A tryptophan set in a loop was the most distinctive residue of the binding site on the target, a DUF1905 domain-containing protein. Several strands and a second, proline-rich loop completed the surface offered to an 87-residue helical minibinder. All structures were computed, and every verdict on binding came from a prediction about the interface rather than a measurement.

The target sequence was: MILEFGGEAIWWRGPAPFVFVPVPADLSAEIKANSSRFTYGWGVIPAIVQIGDTEYTTSLFPKDGRYLVPVKVAVQKAEGVKVGDFVGIRLELVSASLPKGH

The starting binder was: MSLSPKERKRVAYQFAAFGEQYVDDDDDYKEVMRLIEELASADDESFEKIVRRIARFLARVYKEQGNKEALRYLRKYASSVLKKLEQ

Co-folded model of the target and the binder:
Amino acid sequence: MILEFGGEAIWWRGPAPFVFVPVPADLSAEIKANSSRFTYGWGVIPAIVQIGDTEYTTSLFPKDGRYLVPVKVAVQKAEGVKVGDFVGIRLELVSASLPKGH
Amino acid sequence: MSLSPKERKRVAYQFAAFGEQYVDDDDDYKEVMRLIEELASADDESFEKIVRRIARFLARVYKEQGNKEALRYLRKYASSVLKKLEQ
Repeated sequence: MILEFGGEAIWWRGPAPFVFVPVPADLSAEIKANSSRFTYGWGVIPAIVQIGDTEYTTSLFPKDGRYLVPVKVAVQKAEGVKVGDFVGIRLELVSASLPKGH
Repeated sequence: MSLSPKERKRVAYQFAAFGEQYVDDDDDYKEVMRLIEELASADDESFEKIVRRIARFLARVYKEQGNKEALRYLRKYASSVLKKLEQ
């Protein structure tokens, strides 16, 4: 399952500065509808993400009816991503625990 | 005092965010995600021990990376979680 979208890089205040890009609500609903094929048992969804020329492995975090794409600090530096920037994302969902018999 | 299932899940998400954002090495990332999966499925008896394992693992990784800010944030968060578990 491959999705392409853009979003504004936000920081999500927690115990440290964490930077994410929200997945659009309609795409988030599509991901959730298919999540039983892709999710870990605790709700994050493994994914391969490409931003600019950089590809990396990450997991989507569910938040308030949407998913958030983590942007690793090393990727932020490599691609010049700053909070507030509009970021183009190619997202590929990867089976982390494929249901048996599929 | 133990944490509720929702609080436990939040703790797992916060440690996962440390792994996602601040772990550079691919093998270290895979190991921390494995530990967090154990944390997410842990019972009351094992939860605190796994928190300590994750905190020690991430602290070692951040020291090796030279990331003093990530280390400081991690230690503050881990201490707050462990303090709640001891109440």

The binder's first two helices gathered around target Trp42. Binder Glu20 and Gln21 hydrogen bonded to the target's strands, while binder Phe18, Tyr22, Tyr73 and Tyr77 covered the target loop from Pro15 to Pro17. Each step made substitutions in the running best, initially this starting binder.

The first step changed glutamate 20 to aspartate, glutamate 37 to arginine and tyrosine 73 to aspartate, and predicted engagement was severely impaired. Binder Glu20 had hydrogen bonded to target Thr58 and Ser59, and binder Tyr73 had rested on target Ala16 and Pro17. No reliable complex emerged, perhaps partly because a charge suited that nonpolar loop poorly.

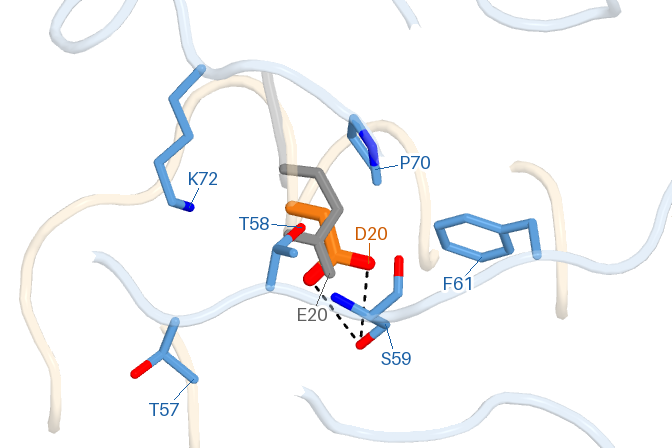
Glutamate 20 to aspartate is shown near target Thr58, Ser59 and Lys72, with the old side chain gray, the new one orange and target residues blue. Here and below, any dashes link polar atoms that lie close in one sampled model; the text counts only contacts that most of the models share.

The binder with lysine 9 to phenylalanine, glutamine 14 to arginine and phenylalanine 18 to glutamine was predicted to fall far short of the running best. The original residues had touched target Trp42, Pro15, Ala16 and Phe18. The variant could not be placed with confidence, leaving the cause unresolved.

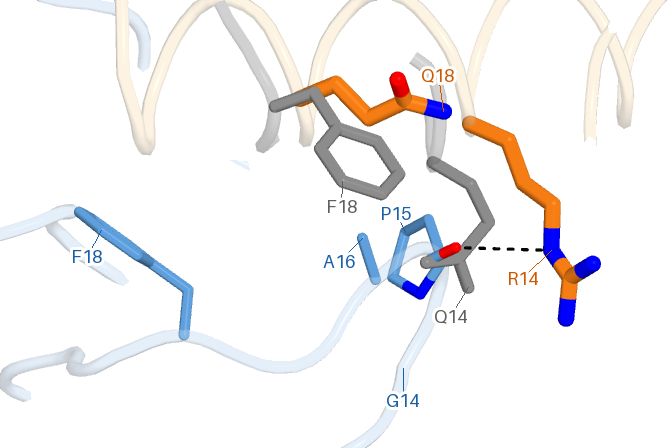
Glutamine 14 to arginine and phenylalanine 18 to glutamine appear beside target Pro15, Ala16 and Phe18.

With glutamate 20 to tyrosine, alanine 40 to isoleucine and tyrosine 77 to tryptophan, modelled binding appeared diminished. The latter two positions kept their target partners, Trp42 and Pro15. Binder Tyr20 still bonded to target Ser59, but lost the hydrogen bonds to its backbone and to target Thr58 and Lys72, a plausible source of the decline.

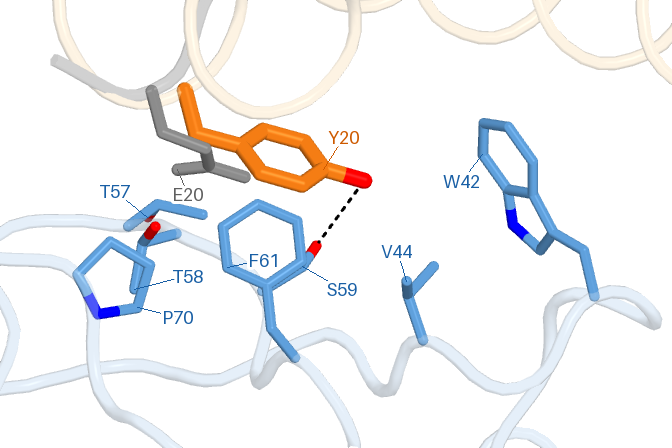
Glutamate 20 to tyrosine is shown with target Thr58, Ser59 and Phe61.

According to the model, alanine 17 to isoleucine likely diminished binding. The alanine had touched target Phe18, whereas isoleucine also reached target Trp12, Phe20 and Phe61. Since wider contact brought no benefit, this aromatic cluster may have had too little room for a branched side chain.

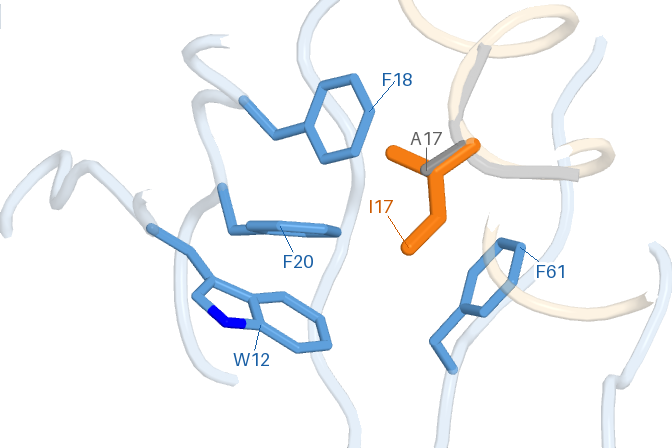
Alanine 17 to isoleucine appears among target Trp12, Phe18, Phe20 and Phe61.

The combination of phenylalanine 18 to methionine, glutamate 20 to tyrosine and glutamine 21 to tryptophan was notable for greatly impairing predicted binding. Binder Gln21 had hydrogen bonded to the backbone of target Val19, beside the network around binder Glu20. Large rings may have disrupted both, although no dependable arrangement was available to check.

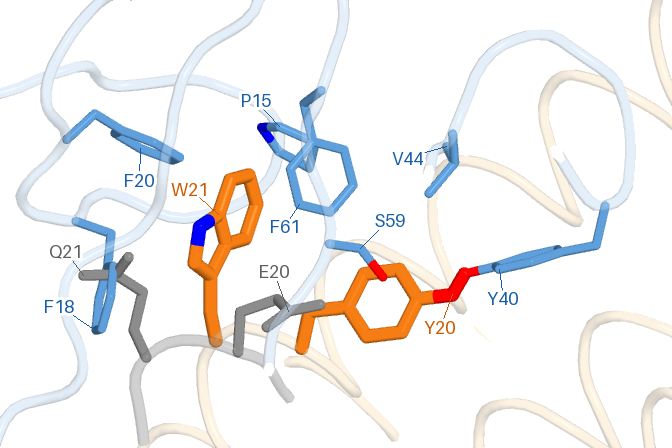
Glutamine 21 to tryptophan and glutamate 20 to tyrosine are drawn with target Phe18, Ser59 and Phe61.

When the binder took on phenylalanine 18 to tryptophan, glutamine 21 to tryptophan and valine 23 to alanine, its expected engagement dropped sharply. The first two residues had both lain against target Phe18, and the valine's backbone had bonded to target Lys72. Crowding was a possible explanation, but the new geometry was uncertain.

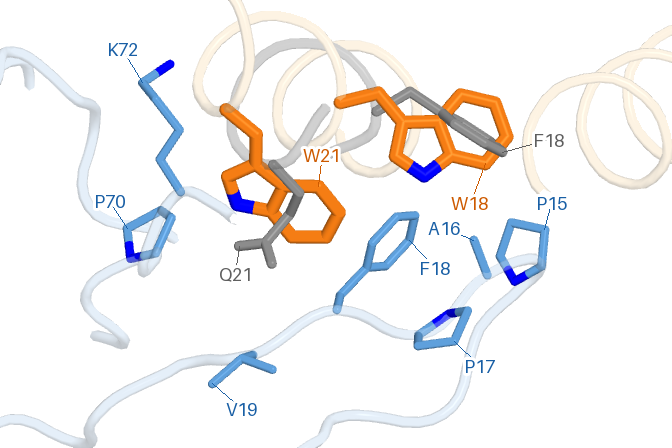
Glutamine 21 to tryptophan and phenylalanine 18 to tryptophan are overlaid on the earlier design's pose near target Pro15, Phe18 and Val19.

The binder with glutamine 14 to leucine roughly matched the running best in predicted binding. Leucine kept the contact with target Pro15 and added target Trp12, while binder Tyr13 shifted away from target Trp42 toward target Trp12 and the Pro62 backbone. Gains and losses may have cancelled, and the substitution was not retained.

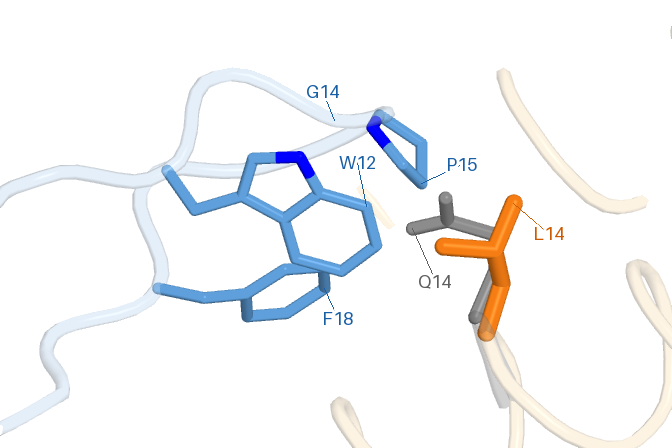
Glutamine 14 to leucine is shown beside target Trp12 and Pro15.

In the presence of glutamate 20 to glutamine, glutamine 21 to arginine and valine 23 to aspartate, computed binding appeared greatly diminished. This stretch had hydrogen bonded to target Val19, Thr58, Ser59, Lys72 and Val73. Rearranging its charges may have upset those bonds, though no trustworthy complex was obtained.

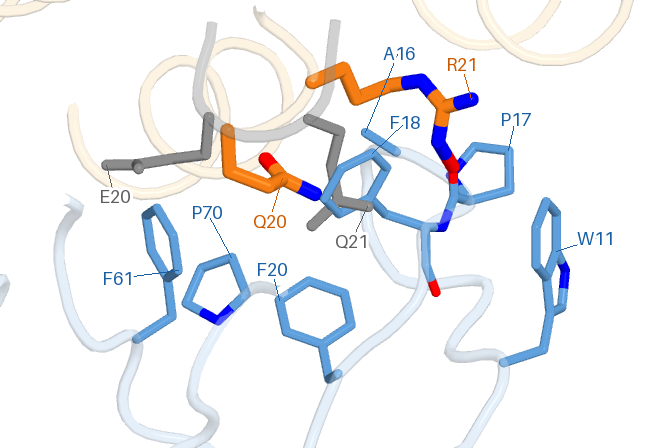
Glutamate 20 to glutamine and glutamine 21 to arginine appear with target Phe18, Phe61 and Pro70.

By the model's account, alanine 12 to tryptophan, glutamate 20 to histidine and isoleucine 36 to lysine likely weakened binding severely. Binder Ala12 and Ile36 had given target Trp42 nonpolar neighbours. Bulk and charge there could have hurt, as could losing the binder's acid at 20, but the variant's placement was too doubtful to tell.

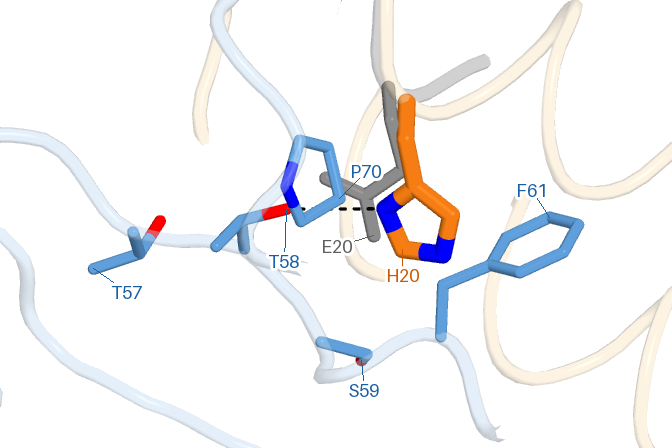
Glutamate 20 to histidine is drawn near target Thr58, Ser59 and Phe61.

Together, glutamate 20 to aspartate, isoleucine 36 to valine and glutamate 37 to arginine merited attention because they improved predicted binding, and all were carried forward. Binder Asp20 kept bonds to target Thr58 and the Ser59 backbone, and valine stayed on target Trp42. Arginine lay against target Tyr40 and Trp42, which glutamate had only grazed, and its charged group commonly favors aromatic faces. The first step had shared two of these substitutions, so suspicion for that loss fell on replacing binder Tyr73.

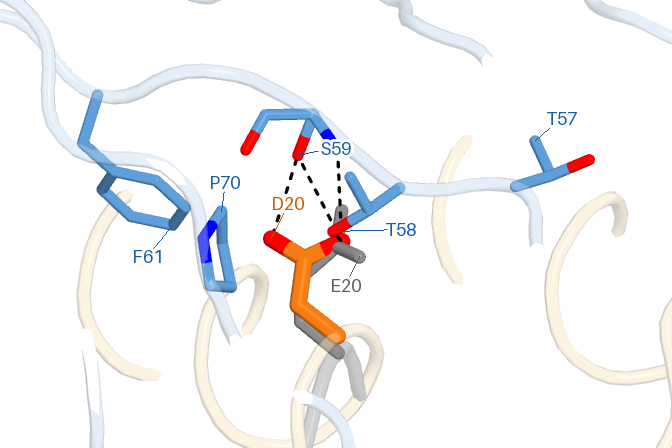
Glutamate 20 to aspartate is shown with target Thr58, Ser59, Phe61 and Pro70.

Once the binder acquired alanine 17 to glutamate, arginine 37 to valine and tyrosine 73 to valine, predicted engagement was impaired. Binder Glu17 formed a salt bridge with target Lys63, but brought a charge among target Phe18, Phe20 and Phe61. The valines lost touch with target Trp42 and Pro17, respectively, so any of the three could have contributed.

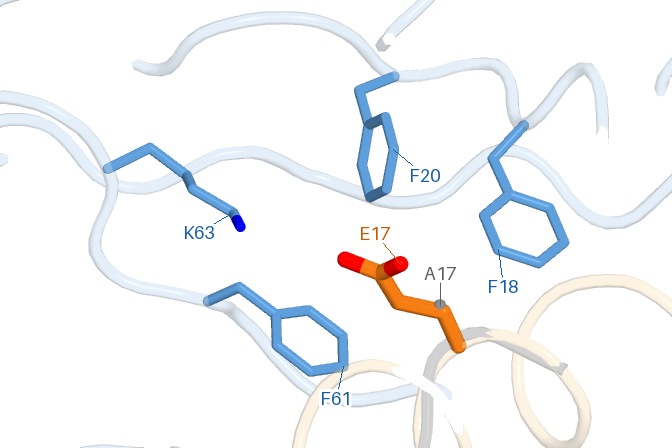
Alanine 17 to glutamate appears among target Phe18, Phe20, Phe61 and Lys63.

The binder with glutamine 14 to leucine was now predicted to outbind the running best, and replaced it. Leucine again added target Trp12 to Pro15, a suitably nonpolar pairing. This time binder Tyr13 stayed against target Trp42, though without its hydrogen bond, and binder Lys9 regained that tryptophan. The substitution's value evidently depended on the surrounding sequence.

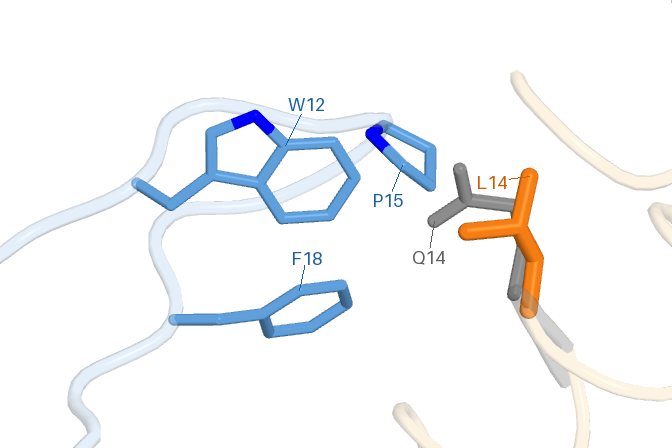
Glutamine 14 to leucine is drawn with target Trp12, Pro15 and Phe18.

With leucine 14 to methionine, valine 23 to tyrosine and arginine 37 to tyrosine, modelled binding appeared much diminished. Leucine had touched target Trp12 and Pro15, valine had bonded through its backbone to target Lys72, and arginine to the backbone of target Tyr40. Without a credible new structure, the contacts could not explain the decline.

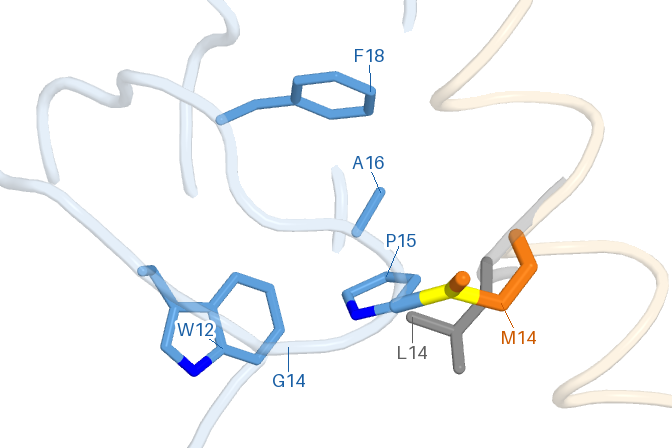
Leucine 14 to methionine is shown near target Trp12, Pro15 and Phe18.

The model indicated that tyrosine 13 to alanine, phenylalanine 18 to tyrosine and aspartate 24 to alanine likely diminished binding. Binder Tyr18 gained a hydrogen bond to the backbone of target Pro15, and binder position 24 remained peripheral. Removing the ring of binder Tyr13, however, gave up target Trp42, Val44 and Pro62, which probably outweighed that gain.

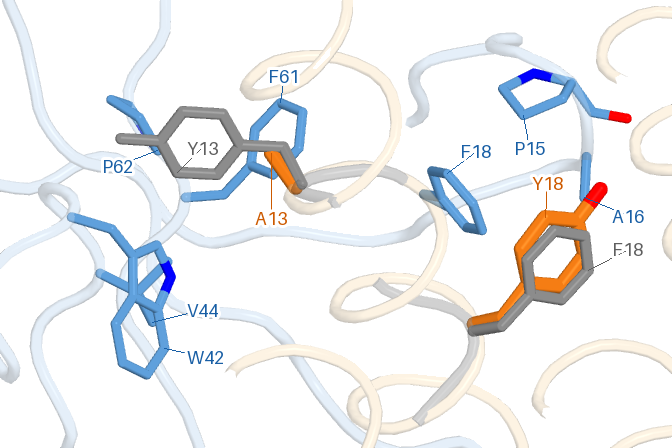
Phenylalanine 18 to tyrosine and tyrosine 13 to alanine appear with target Pro15, Trp42 and Pro62.

The set of lysine 9 to valine, tyrosine 29 to asparagine and valine 36 to glycine was of interest because it impaired predicted binding. Binder positions 9 and 36 largely withdrew from target Trp42, and asparagine lacked the tyrosine's contacts with target Thr57, Thr58 and Ser59. The shorter residues seemed unable to span the gap.

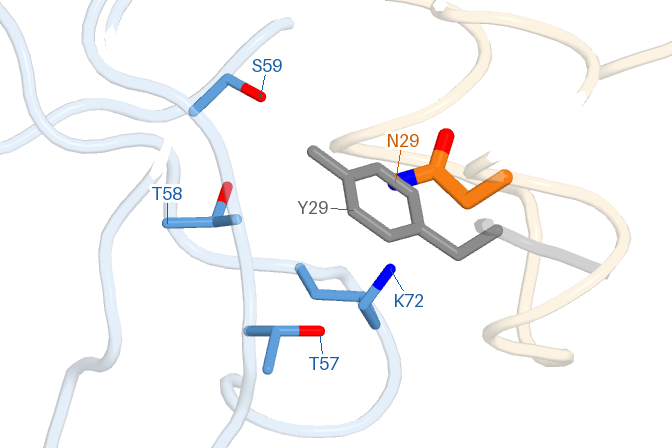
Tyrosine 29 to asparagine is drawn beside target Thr57, Thr58, Ser59 and Lys72.

When the binder took on arginine 10 to asparagine, alanine 12 to aspartate and tyrosine 29 to threonine, expected engagement was heavily impaired. Binder position 10 had scarcely met the target, while binder Asp12 and Thr29 made new hydrogen bonds to target Trp42 and Lys72. These apparently could not offset a charge against the tryptophan or the lost tyrosine packing.

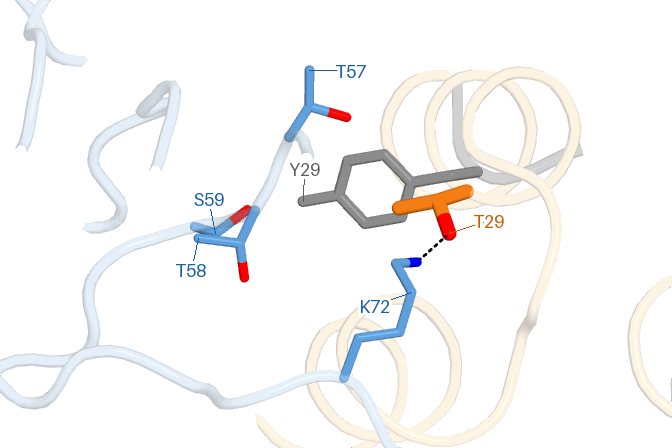
Tyrosine 29 to threonine is shown with target Thr57, Thr58, Ser59 and Lys72.

The binder with phenylalanine 18 to alanine, aspartate 20 to glutamate and aspartate 26 to glutamate was predicted to outbind the running best, and all three were kept. Binder Ala18 touched target Phe18 instead of Pro15 and Ala16, and binder Phe15 now met target Pro15. The restored glutamate reached target Phe61 and bonded through its backbone to target Lys72, while binder Glu26 made no lasting contact. The small alanine may have let the helix settle, but its effect was not isolated.

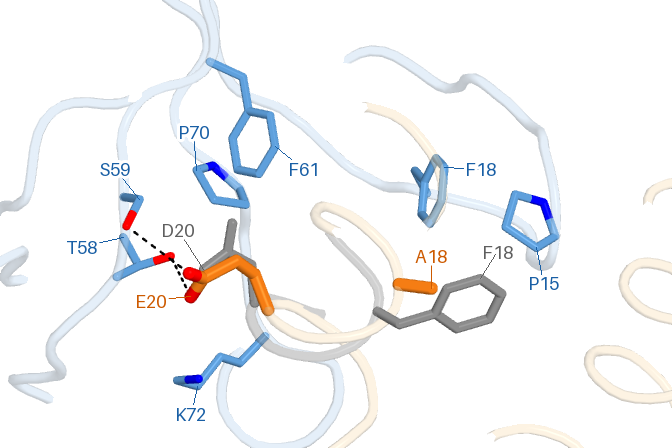
Aspartate 20 to glutamate and phenylalanine 18 to alanine appear near target Phe18, Thr58, Ser59 and Lys72.

In the presence of alanine 18 to leucine, alanine 70 to methionine and leucine 74 to isoleucine, computed binding appeared sharply diminished. The original residues had bordered target Pro15, Pro17 and Phe18. Added bulk or altered branching may have spoiled that fit, although the variant had no well-defined placement.

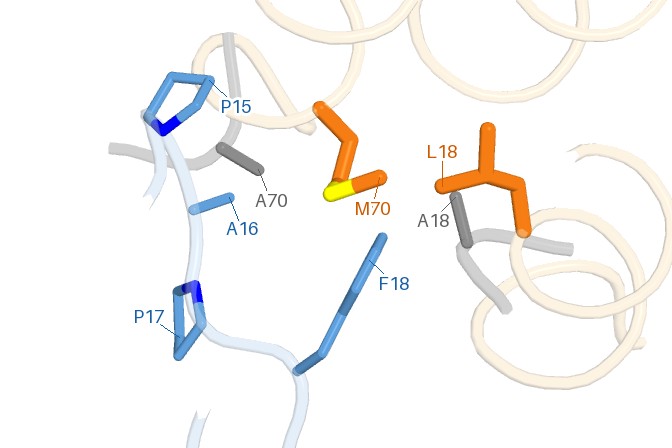
Alanine 18 to leucine and alanine 70 to methionine are drawn with target Pro15, Pro17 and Phe18.

The best design overall came from the seventeenth step, with a confidently modelled interface and far better predicted binding than the start. It carried glutamine 14 to leucine, phenylalanine 18 to alanine, aspartate 26 to glutamate, isoleucine 36 to valine and glutamate 37 to arginine.

Its sequence was: MSLSPKERKRVAYLFAAAGEQYVDDEDDYKEVMRLVRELASADDESFEKIVRRIARFLARVYKEQGNKEALRYLRKYASSVLKKLEQ

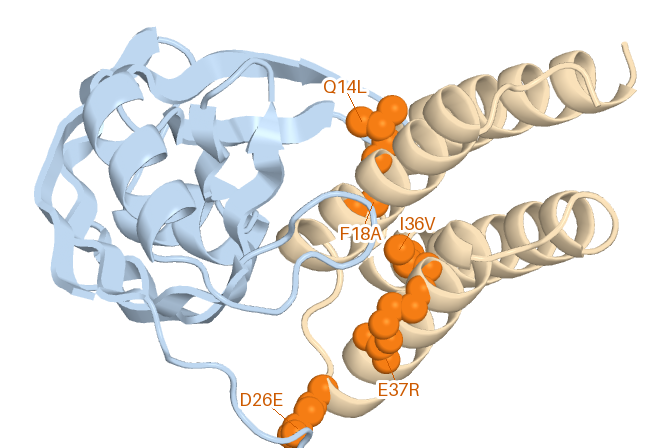
The whole final complex shows the target in pale blue, the binder in pale orange and side chains that differ from the start as orange spheres.

The predictions favored a binder whose first helix combined polar anchors with close nonpolar packing. The anchors were an acid at binder position 20, of either length depending on context, facing target Thr58 and Ser59, and a glutamine at 21 bonding to the target backbone. Binder Tyr13 and the small alanines at 16 to 18 fitted the target's aromatic residues, while binder Arg37 met target Tyr40. Binder Leu14, Tyr22, Tyr73, Leu74 and Tyr77 supplied aliphatic and aromatic surfaces for the proline-rich loop.

The predictions disfavored enlarging binder position 17 and, on the weaker evidence of combined substitutions, placing rings at 20 or 21, adding charge at 12 or 36, or shortening the tyrosines at 13, 29 and 73. Designs that preserved this packing generally fared better than those that traded it for a new hydrogen bond or salt bridge.